# Variants of a nanobody against a bacterial peptidyl-prolyl cis-trans isomerase

Our target was a bacterial peptidyl-prolyl cis-trans isomerase.

Target sequence: MPKVIGFNYTLTNSNNEVLDTSSEHGPLLFLEGVGQIIPGLEEKVIGMAVGEKAKIDVAAADAYGNKNDELIIKVQKSQFPADAQLNIGDVFQVNQDQGLPPFTIVELQGEEVTLDGNHPLAGQDLTFDIEITEVREATDEEVAHGHAHGVGGVQH

Starting nanobody, numbered sequentially along the chain: EVQLVESGGGLVQAGGSLRLFCAASGFTSGIDLTAWLRQAPGKRREWVADILGMGGTRYADSVKDRFTISRDNAKNTVSLQMNSLKPEDTAIYFCARLEYTPVPDGSGDLKVIVYWGQGTQVTVSS

Here is the predicted structure of the unmutated complex.
């Protein structure tokens, strides 16, 4: 019988930078067993009780994955619109009709532009400081929909 | 089976504000990236902002002091608060949800599936 688990968190990377905290947007709720959160975190959170705290280190391969080299591409500046301003960190939609992710400029070398379509946190080892706020059985609707709803079974 | 519905668009005078909403149904949201993009008449679709389920927010330089992306985990919605609007912000605004899934070969690599909404018009008059 699947459960819904809620937790508060602070997420840091290996440089001790705080990347996100649940204090800004509320606890994260997830339905277990459907891949709603990264597997390295899920496997350690399942079975924890309400009020339990943990500091969980997750290697990149078990977090948002290693960078996929197939999503790192090199293009020429001439392939961009003439009015495009190209800076490191700029995000572009390369192919709006084929379901490709937005790409981020990660390197500019002469006329060559390196684009990266990986998850923003791919390749990063992460640390989660968590506290469990909720553990309950999923409702039939949550199971049918494949995701957790808010506290008290809030409907879409 | 994922569906995204944008709302909150409309006509507003320069300097005004609007709040867009992206409501999702039929999928999980904990590790997804939700993005807002916009397409002005005669231009390519450009990225505006995005938010991770965990990991924070990013903004295009042209909007980052004026727009705020946020999420409501209980309602599975993402919103875009747009302040100090300018005529050049006129566009159709789309939300997109990016689902990252492990490739089933043990490599630790991810593949990405992108879902799009149908868009909501924002018109900023001078």
């Amino acid at each position: 019988m699947p459960k819904v688990i809620g937790f508060n968190y602070t997420l840091t990377n290996s440089n001790n930078e705080v990347l996100d905290t649940s204090s800004e947007h509320g606890p994260l709720l997830f339905l277990e067993g459907v891949g709603q959160i990264i597997p390295g975190l899920e496997e350690k959170v399942i079975g924890m009780a309400v009020g339990e705290k943990a500091k969980i280190d997750v290697a990149a391969a078990d977090a948002y994955g290693n960078k996929n080299d197939e999503l790192i591409i090199k293009v020429q500046k001439s392939q961009f619109p003439a009015d495009a301003q190209l800076n490191i960190g700029d995000v572009f939609q390369v192919n709006q009709d084929q379901g490709l992710p937005p790409f981020t400029i990660v390197e500019l070398q002469g006329e060559e532009v390196t684009l990266d379509g990986n998850h923003p946190l791919a390749g990063q080892d992460l640390t989660f400081d968590i506290e469990i706020t909720e553990v309950r059985e999923a409702t039939d609707e949550e199971v049918a929909h494949g995701h957790a709803h808010g506290v008290g079974g809030v409907q879409h | 089976e994922v569906q995204l519905v944008e709302s909150g668009g409309g006509l507003v005078q320069a300097g005004g504000s609007l709040r867009l909403f992206c409501a999702a149904s039929g999928f999980t949201s904990g590790i997804d990236l939700t993005a807002w993009l916009r397409q002005a008449p005669g231009k390519r679709r450009e990225w505006v902002a995005d938010i991770l389920g965990m990991g924070g927010t990013r903004y295009a330089d042209s909007v980052k002091d004026r727009f705020t992306i946020s999420r409501d985990n209980a309602k599975n919605t993402v919103s875009l608060q747009m302040n100090s609007l300018k005529p050049e912000d006129t566009a159709i605004y789309f939300c997109a949800r990016l689902e990252y899934t492990p490739v089933p070969d043990g490599s630790g690599d991810l593949k990405v599936i992108v879902y799009w909404g149908q868009g909501t018009q924002v018109t900023v008059s001078s």

The structures and binding effects here were all computed, and experiments might tell a different story.

## CDR3 and the target's loops

Round 1 made V112P in the binder's CDR3, and this variant was predicted to be a stronger binder than the start. Valine had rested against target P101, and proline kept that contact while reaching target L71 as well. Covering more of this nonpolar patch may have been what helped. The variant became our template, the best design so far, on which further mutations were made.

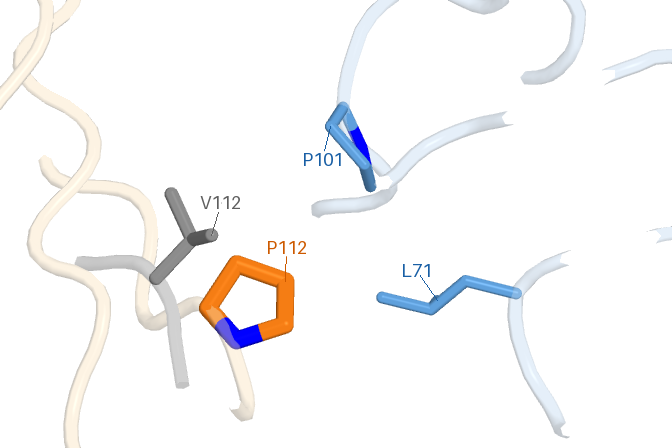
V112P beside target L71 and P101, with the old side chain in gray, the new one in orange and target residues in blue. The close-ups each come from a single predicted structure, whose polar contacts are dashed; the text goes by what most predictions agree on, which may be fewer bonds.

In round 2, where G56R/Y100H was made, the predicted affinity fell steeply. In the template, the backbone of binder G56 had hydrogen-bonded to target D20, and binder Y100 had lain against target N118 and H119. The variant could not be placed reliably on the target. Either a bulky arginine in CDR2 or a smaller ring in CDR3 could have been responsible.

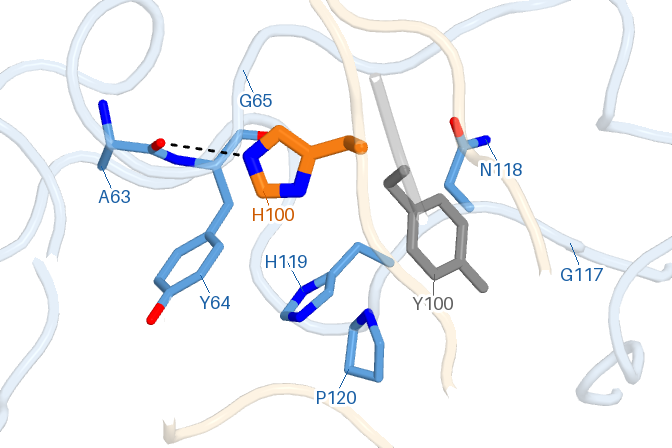
Y100H among target residues including Y64, N118, H119 and P120.

Following Y100N alone in round 3, the nanobody was expected to bind far more weakly than the template. Again, no trustworthy complex emerged. Asparagine is short and polar, so we could infer that target N118 and H119 were better served by tyrosine's broad aromatic face.

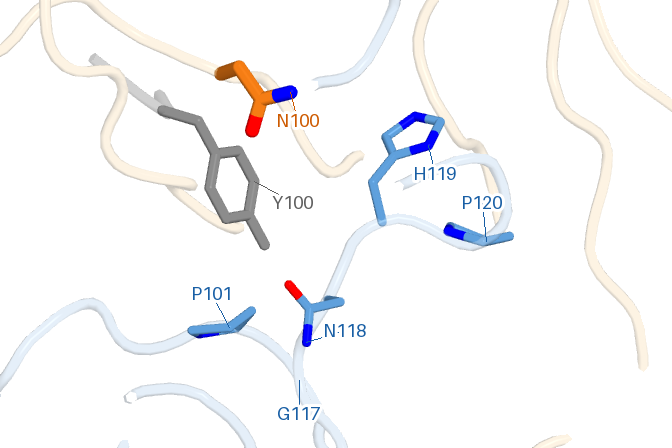
Y100N with target P101 and the stretch from G117 to P120.

Round 4 brought D109H/P112W, and the direction for predicted binding was sharply upward. At binder position 109, aspartate had touched target N68, whereas histidine met both N66 and N68. At 112, tryptophan kept the contacts with target L71 and P101 and added a hydrogen bond to the backbone of target G99, which its ring NH can donate and proline cannot. Binder L110 also gained contact with target H119. This round could not divide the credit, and both mutations went into the template.

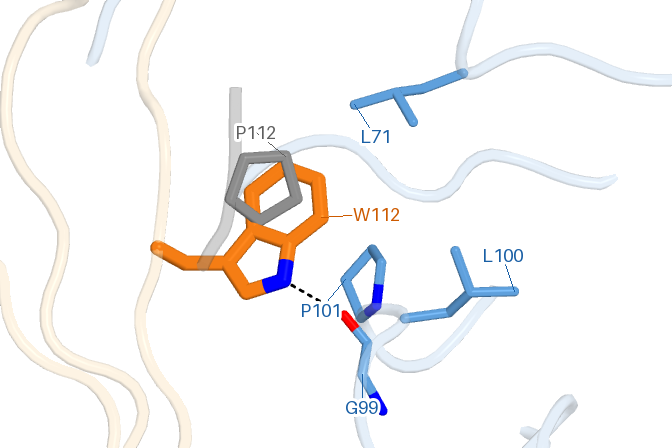
P112W beside target L71, G99, L100 and P101.

## CDR2 and the hydrophobic pocket

As a variant of that template, round 5's G53P/M54F/G56I was modelled as a much weaker binder. Binder M54 had sat in a pocket formed by target F7, Y9, L28, L41 and F128. Phenylalanine met the same residues and even added a backbone hydrogen bond to Y9. On either side, the new proline and isoleucine only grazed the target, as the glycines had. The contacts did not explain the loss, although replacing two glycines may have strained the loop.

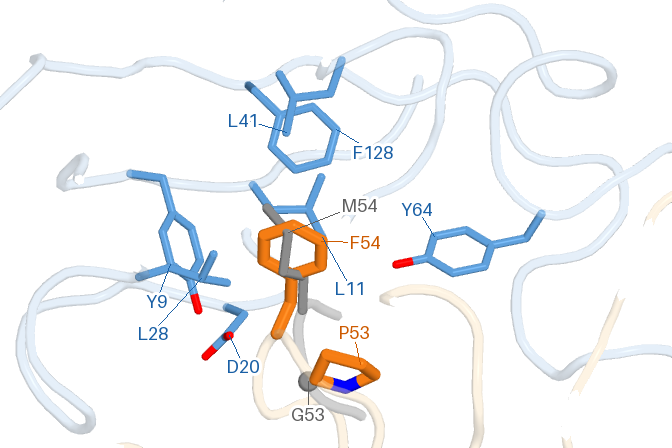
M54F and G53P among target residues including Y9, D20, L28, L41 and F128.

With L52P/G56A/L110V in round 6, the computed affinity dropped a long way. Binder L52 had nestled against target H119, P120 and L121, but proline only brushed H119. Binder L110 had leaned on target Y64 and H119, while the shorter valine scarcely reached Y64 and N68. Position 56 stayed marginal as alanine. Elsewhere, binder I31 traded target Y64 for Q36, and binder R58 picked up target V91. Losing the reach of two leucines was a plausible cause, though neither was tested alone.

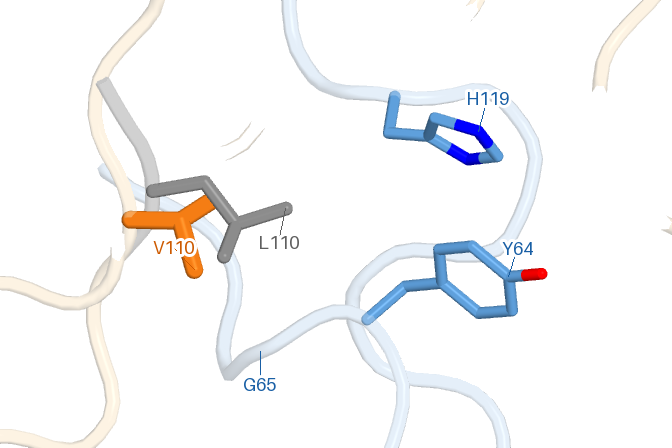
L110V beside target Y64, G65 and H119.

## The loop from target Y64 to N68, and the edge at D20

After I31F/G56I/H109G in round 7, the nanobody was predicted to bind much more weakly. In the template, binder I31 had touched target I38 and Y64, binder G56 had skimmed L19 and D20, and binder H109 had met N66 and N68. With all three CDRs altered and no dependable structure, we could not single out a cause.

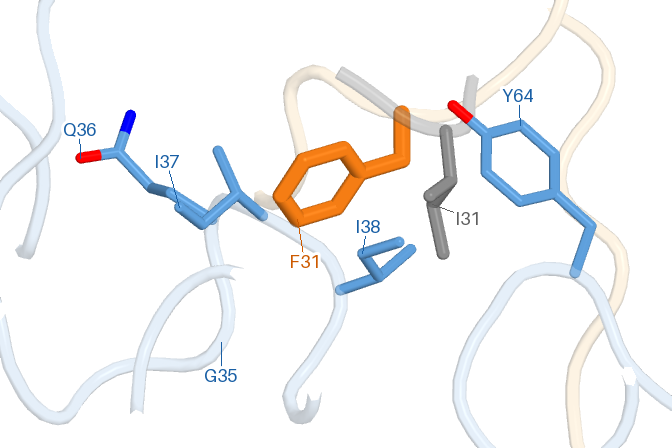
I31F near target I37, I38 and Y64, with the variant laid onto the template's pose.

Round 8 was H109D alone, and predicted binding went sharply downward. Histidine's contacts with target N66 and N68 gave way to a complex too uncertain to interpret. Aspartate had reached N68 in earlier designs, but this loop seemed to prefer a ring to a short, negatively charged side chain. Since binder W112 was still present, the result suggested that histidine had mattered in round 4.

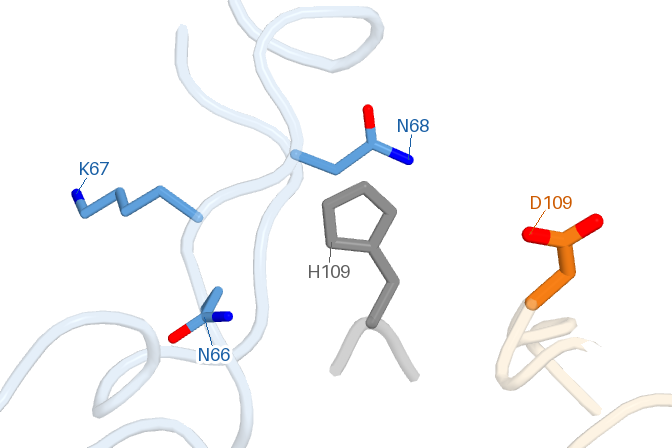
H109D beside target N66, K67 and N68, with the variant superimposed on the template's pose.

Round 9 isolated I31F, giving what was expected to be a far weaker binder than the template. Phenylalanine retained isoleucine's contacts with target I38 and Y64 and added I37 and P39, so lost contacts were not the explanation. Perhaps the large, rigid ring fitted awkwardly between CDR1 and the target. Touching more residues did not guarantee a better design.

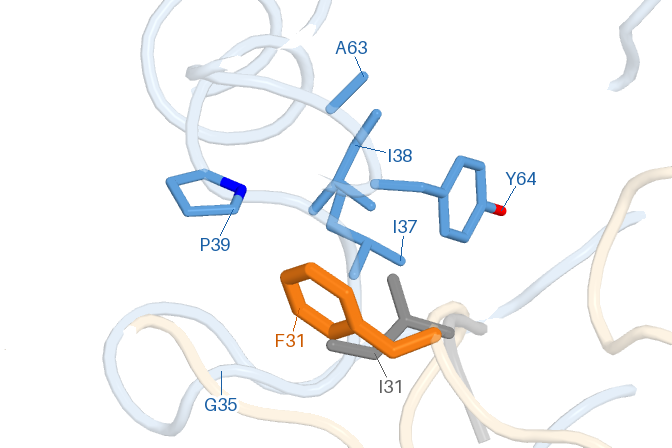
I31F among target residues including I37, I38, P39 and Y64.

Where G56I was made by itself, in round 10, the modelled affinity slipped. Glycine had hardly touched target L19 and D20, while isoleucine settled against L19 and L121. Binder R45 and R58 also gained contacts with target Q96 and V91, respectively. Those gains left the decline unexplained, but glycine permits backbone shapes that a branched residue resists, and CDR2 may have depended on that freedom.

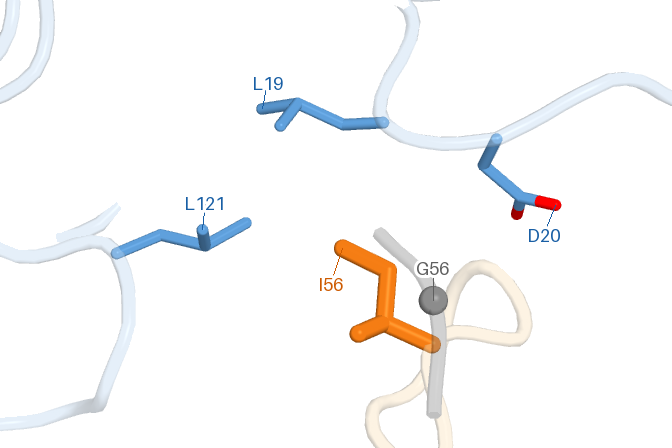
G56I beside target L19, D20 and L121.

Following G56I/H109G in round 11, the nanobody was computed to bind far more weakly than the template. No reliable arrangement showed what became of the light contact with target L19 and D20, or of the contact with N66 and N68. The loss was larger than with G56I alone, which pointed to an added cost of removing the binder's histidine.

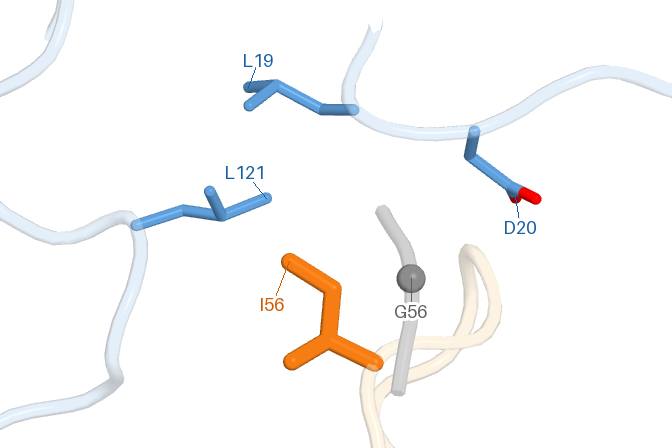
The G56I mutation of this pair, with target L19, D20 and L121.

For round 12's G55N/H109G/W112P, the predicted direction was steeply downward. Binder G55 had made a backbone hydrogen bond to target D20, and binder H109 had met N66 and N68, but neither replacement held a consistent contact. Position 112 left target L71, G99 and P101 and merely grazed Q93. The nanobody shifted, losing the hydrogen bond from its R58 to target T104 and the contact between its L110 and target H119. Binder D61 moved away from the like-charged target D90, but any relief was evidently too little.

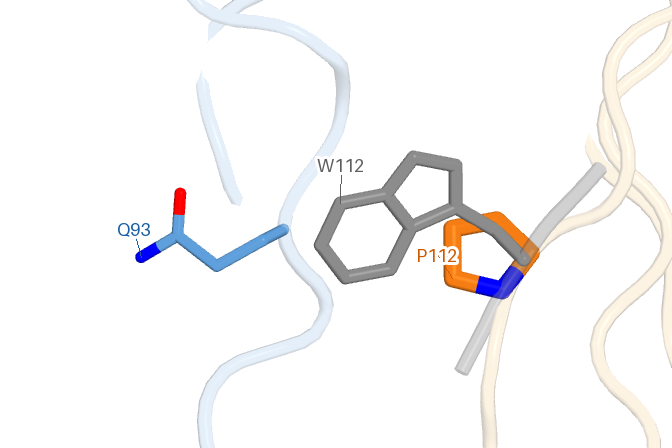
W112P near target Q93, with the old binder laid onto the new pose.

## CDR1 and CDR3 together

Round 13's variant, I31N/W112P, was predicted to be about as effective a binder as the template. Asparagine at 31 preserved the contacts with target I38 and Y64 and added a hydrogen bond to the I38 backbone. Proline at 112 kept target P101 but gave up L71 and the bond to G99, while binder L110 lost target H119. A gain in CDR1 may have offset a loss in CDR3, or both effects may have been small. The template stayed unchanged.

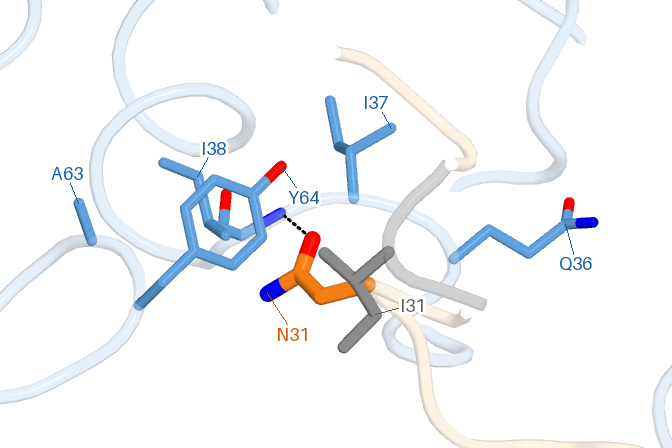
I31N with target Q36, I37, I38, A63 and Y64.

With D32Y/L98V/H109Y in round 14, the expected affinity climbed. Tyrosine at 109 lay along target N66, K67 and N68, adding K67 to histidine's contacts, in keeping with a preference for a ring here. Binder D32 had lacked a steady partner, and tyrosine there just reached target H119. Valine at 98 held target P101 but lost P102, which binder L33 now touched. The backbone of binder R45 gained a hydrogen bond to target Q96, and binder L110 lost H119. No mutation could be credited separately, and all three entered the template.

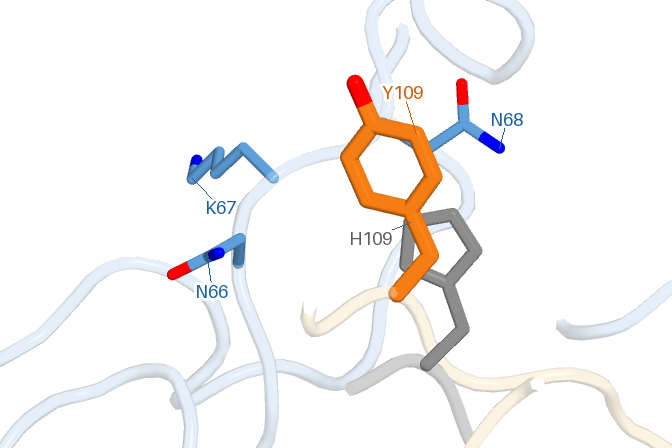
H109Y alongside target N66, K67 and N68.

## The pocket and the CDR3 contacts

After M54W/G55K in round 15, the nanobody was modelled as binding much more weakly. Binder M54 had been lodged among target F7, Y9, L41 and F128, with the backbone of binder G55 bonded to target D20. The variant had no convincing placement. Tryptophan may have been too bulky for the pocket, or lysine may have distorted the neighbouring backbone, despite the acidic residue nearby.

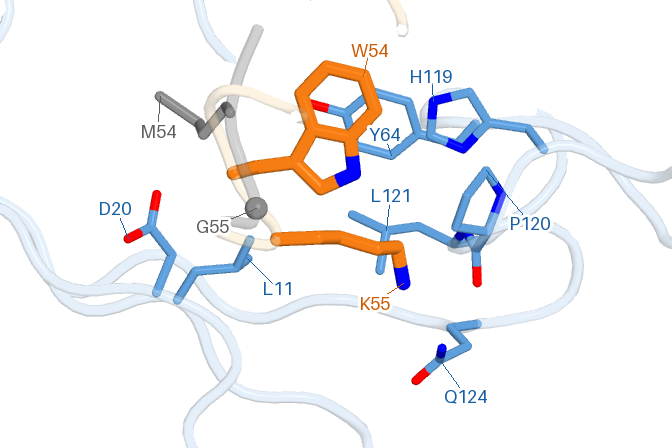
M54W/G55K near target L11, D20, Y64 and L121, with the variant laid onto the template's pose.

Round 16 made Y109D, and predicted binding headed sharply down. Tyrosine had spanned target N66 through N68, whereas with aspartate the binding geometry was uncertain. As in round 8, a single change from a ring to a small acid was costly, though we could not separate the effect of charge from that of lost surface.

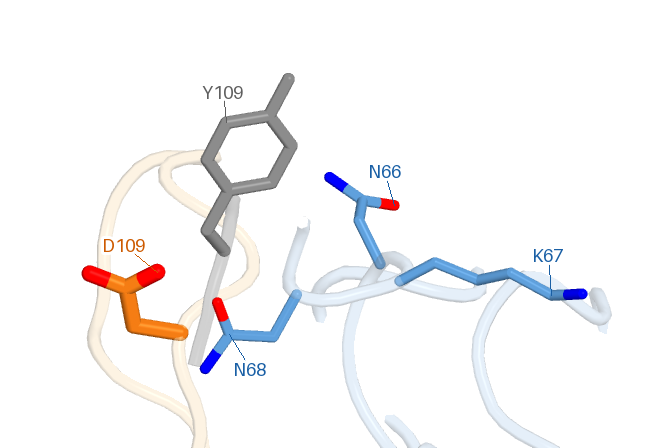
Y109D alongside target N66, K67 and N68.

As a variant of the template, round 17's G55S/Y100L/V114Q was a far weaker binder in the prediction. Binder G55 had bonded to target D20, binder Y100 had met H119, and binder V114 had rested on G99 and L100. Now the nanobody sat differently: the serine's backbone bonded to target N68 and E70, the leucine lay against I73 and F103, and the glutamine bonded to N95. These new partners apparently made a poor substitute for the original arrangement.

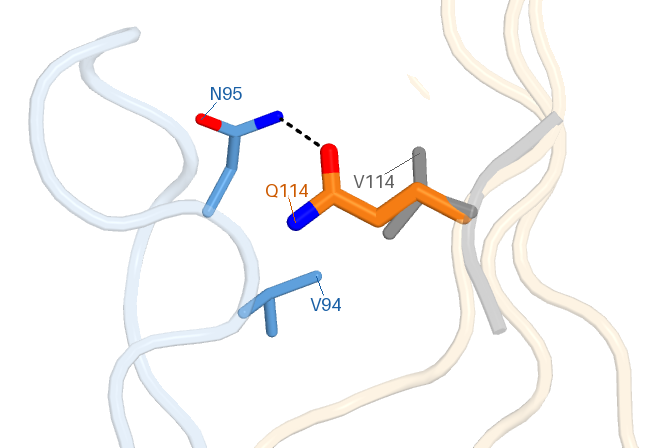
V114Q near target V94 and N95, with the old binder laid onto the new pose.

## The interface as a whole

The best design overall came from round 14. It differed from the start by D32Y/L98V/D109Y/V112W and was predicted to bind far more strongly, in a confidently modelled complex.

Final sequence: EVQLVESGGGLVQAGGSLRLFCAASGFTSGIYLTAWLRQAPGKRREWVADILGMGGTRYADSVKDRFTISRDNAKNTVSLQMNSLKPEDTAIYFCARVEYTPVPDGSGYLKWIVYWGQGTQVTVSS

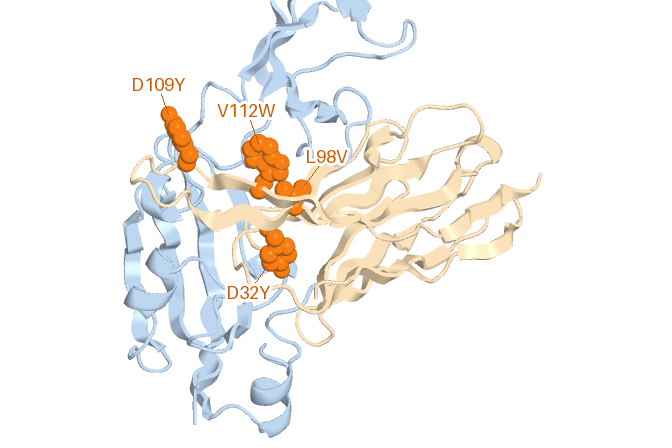
The whole final complex, with the target in pale blue, the binder in pale orange and side chains that differ from the start as orange spheres.

So what did this target want from a binder? In CDR3, the predictions favored a ring at 109, histidine or tyrosine, along target N66 to N68, and tyrosine at 100 against target H119. At 112 they favored a side chain covering target L71 and P101. Proline improved on valine, and tryptophan also bonded to target G99, although its own contribution was never isolated.

In CDR2, the favored designs kept methionine at 54 in the hydrophobic pocket, with glycines around it and a backbone hydrogen bond from 55 to target D20. They also kept leucine at 52 against target H119 to L121 and, in CDR3, leucine at 110 against target Y64. Among these positions, only 56 was changed alone. In CDR1, position 31 suited a medium-sized side chain against target I38 and Y64, either isoleucine or possibly asparagine.

The predictions argued against aspartate at 109, asparagine at 100, phenylalanine at 31 and isoleucine at 56. Less directly, they also argued against glycine at 109, shortening the leucines at 52 and 110, or crowding the tip of CDR2 with bulky or rigid residues.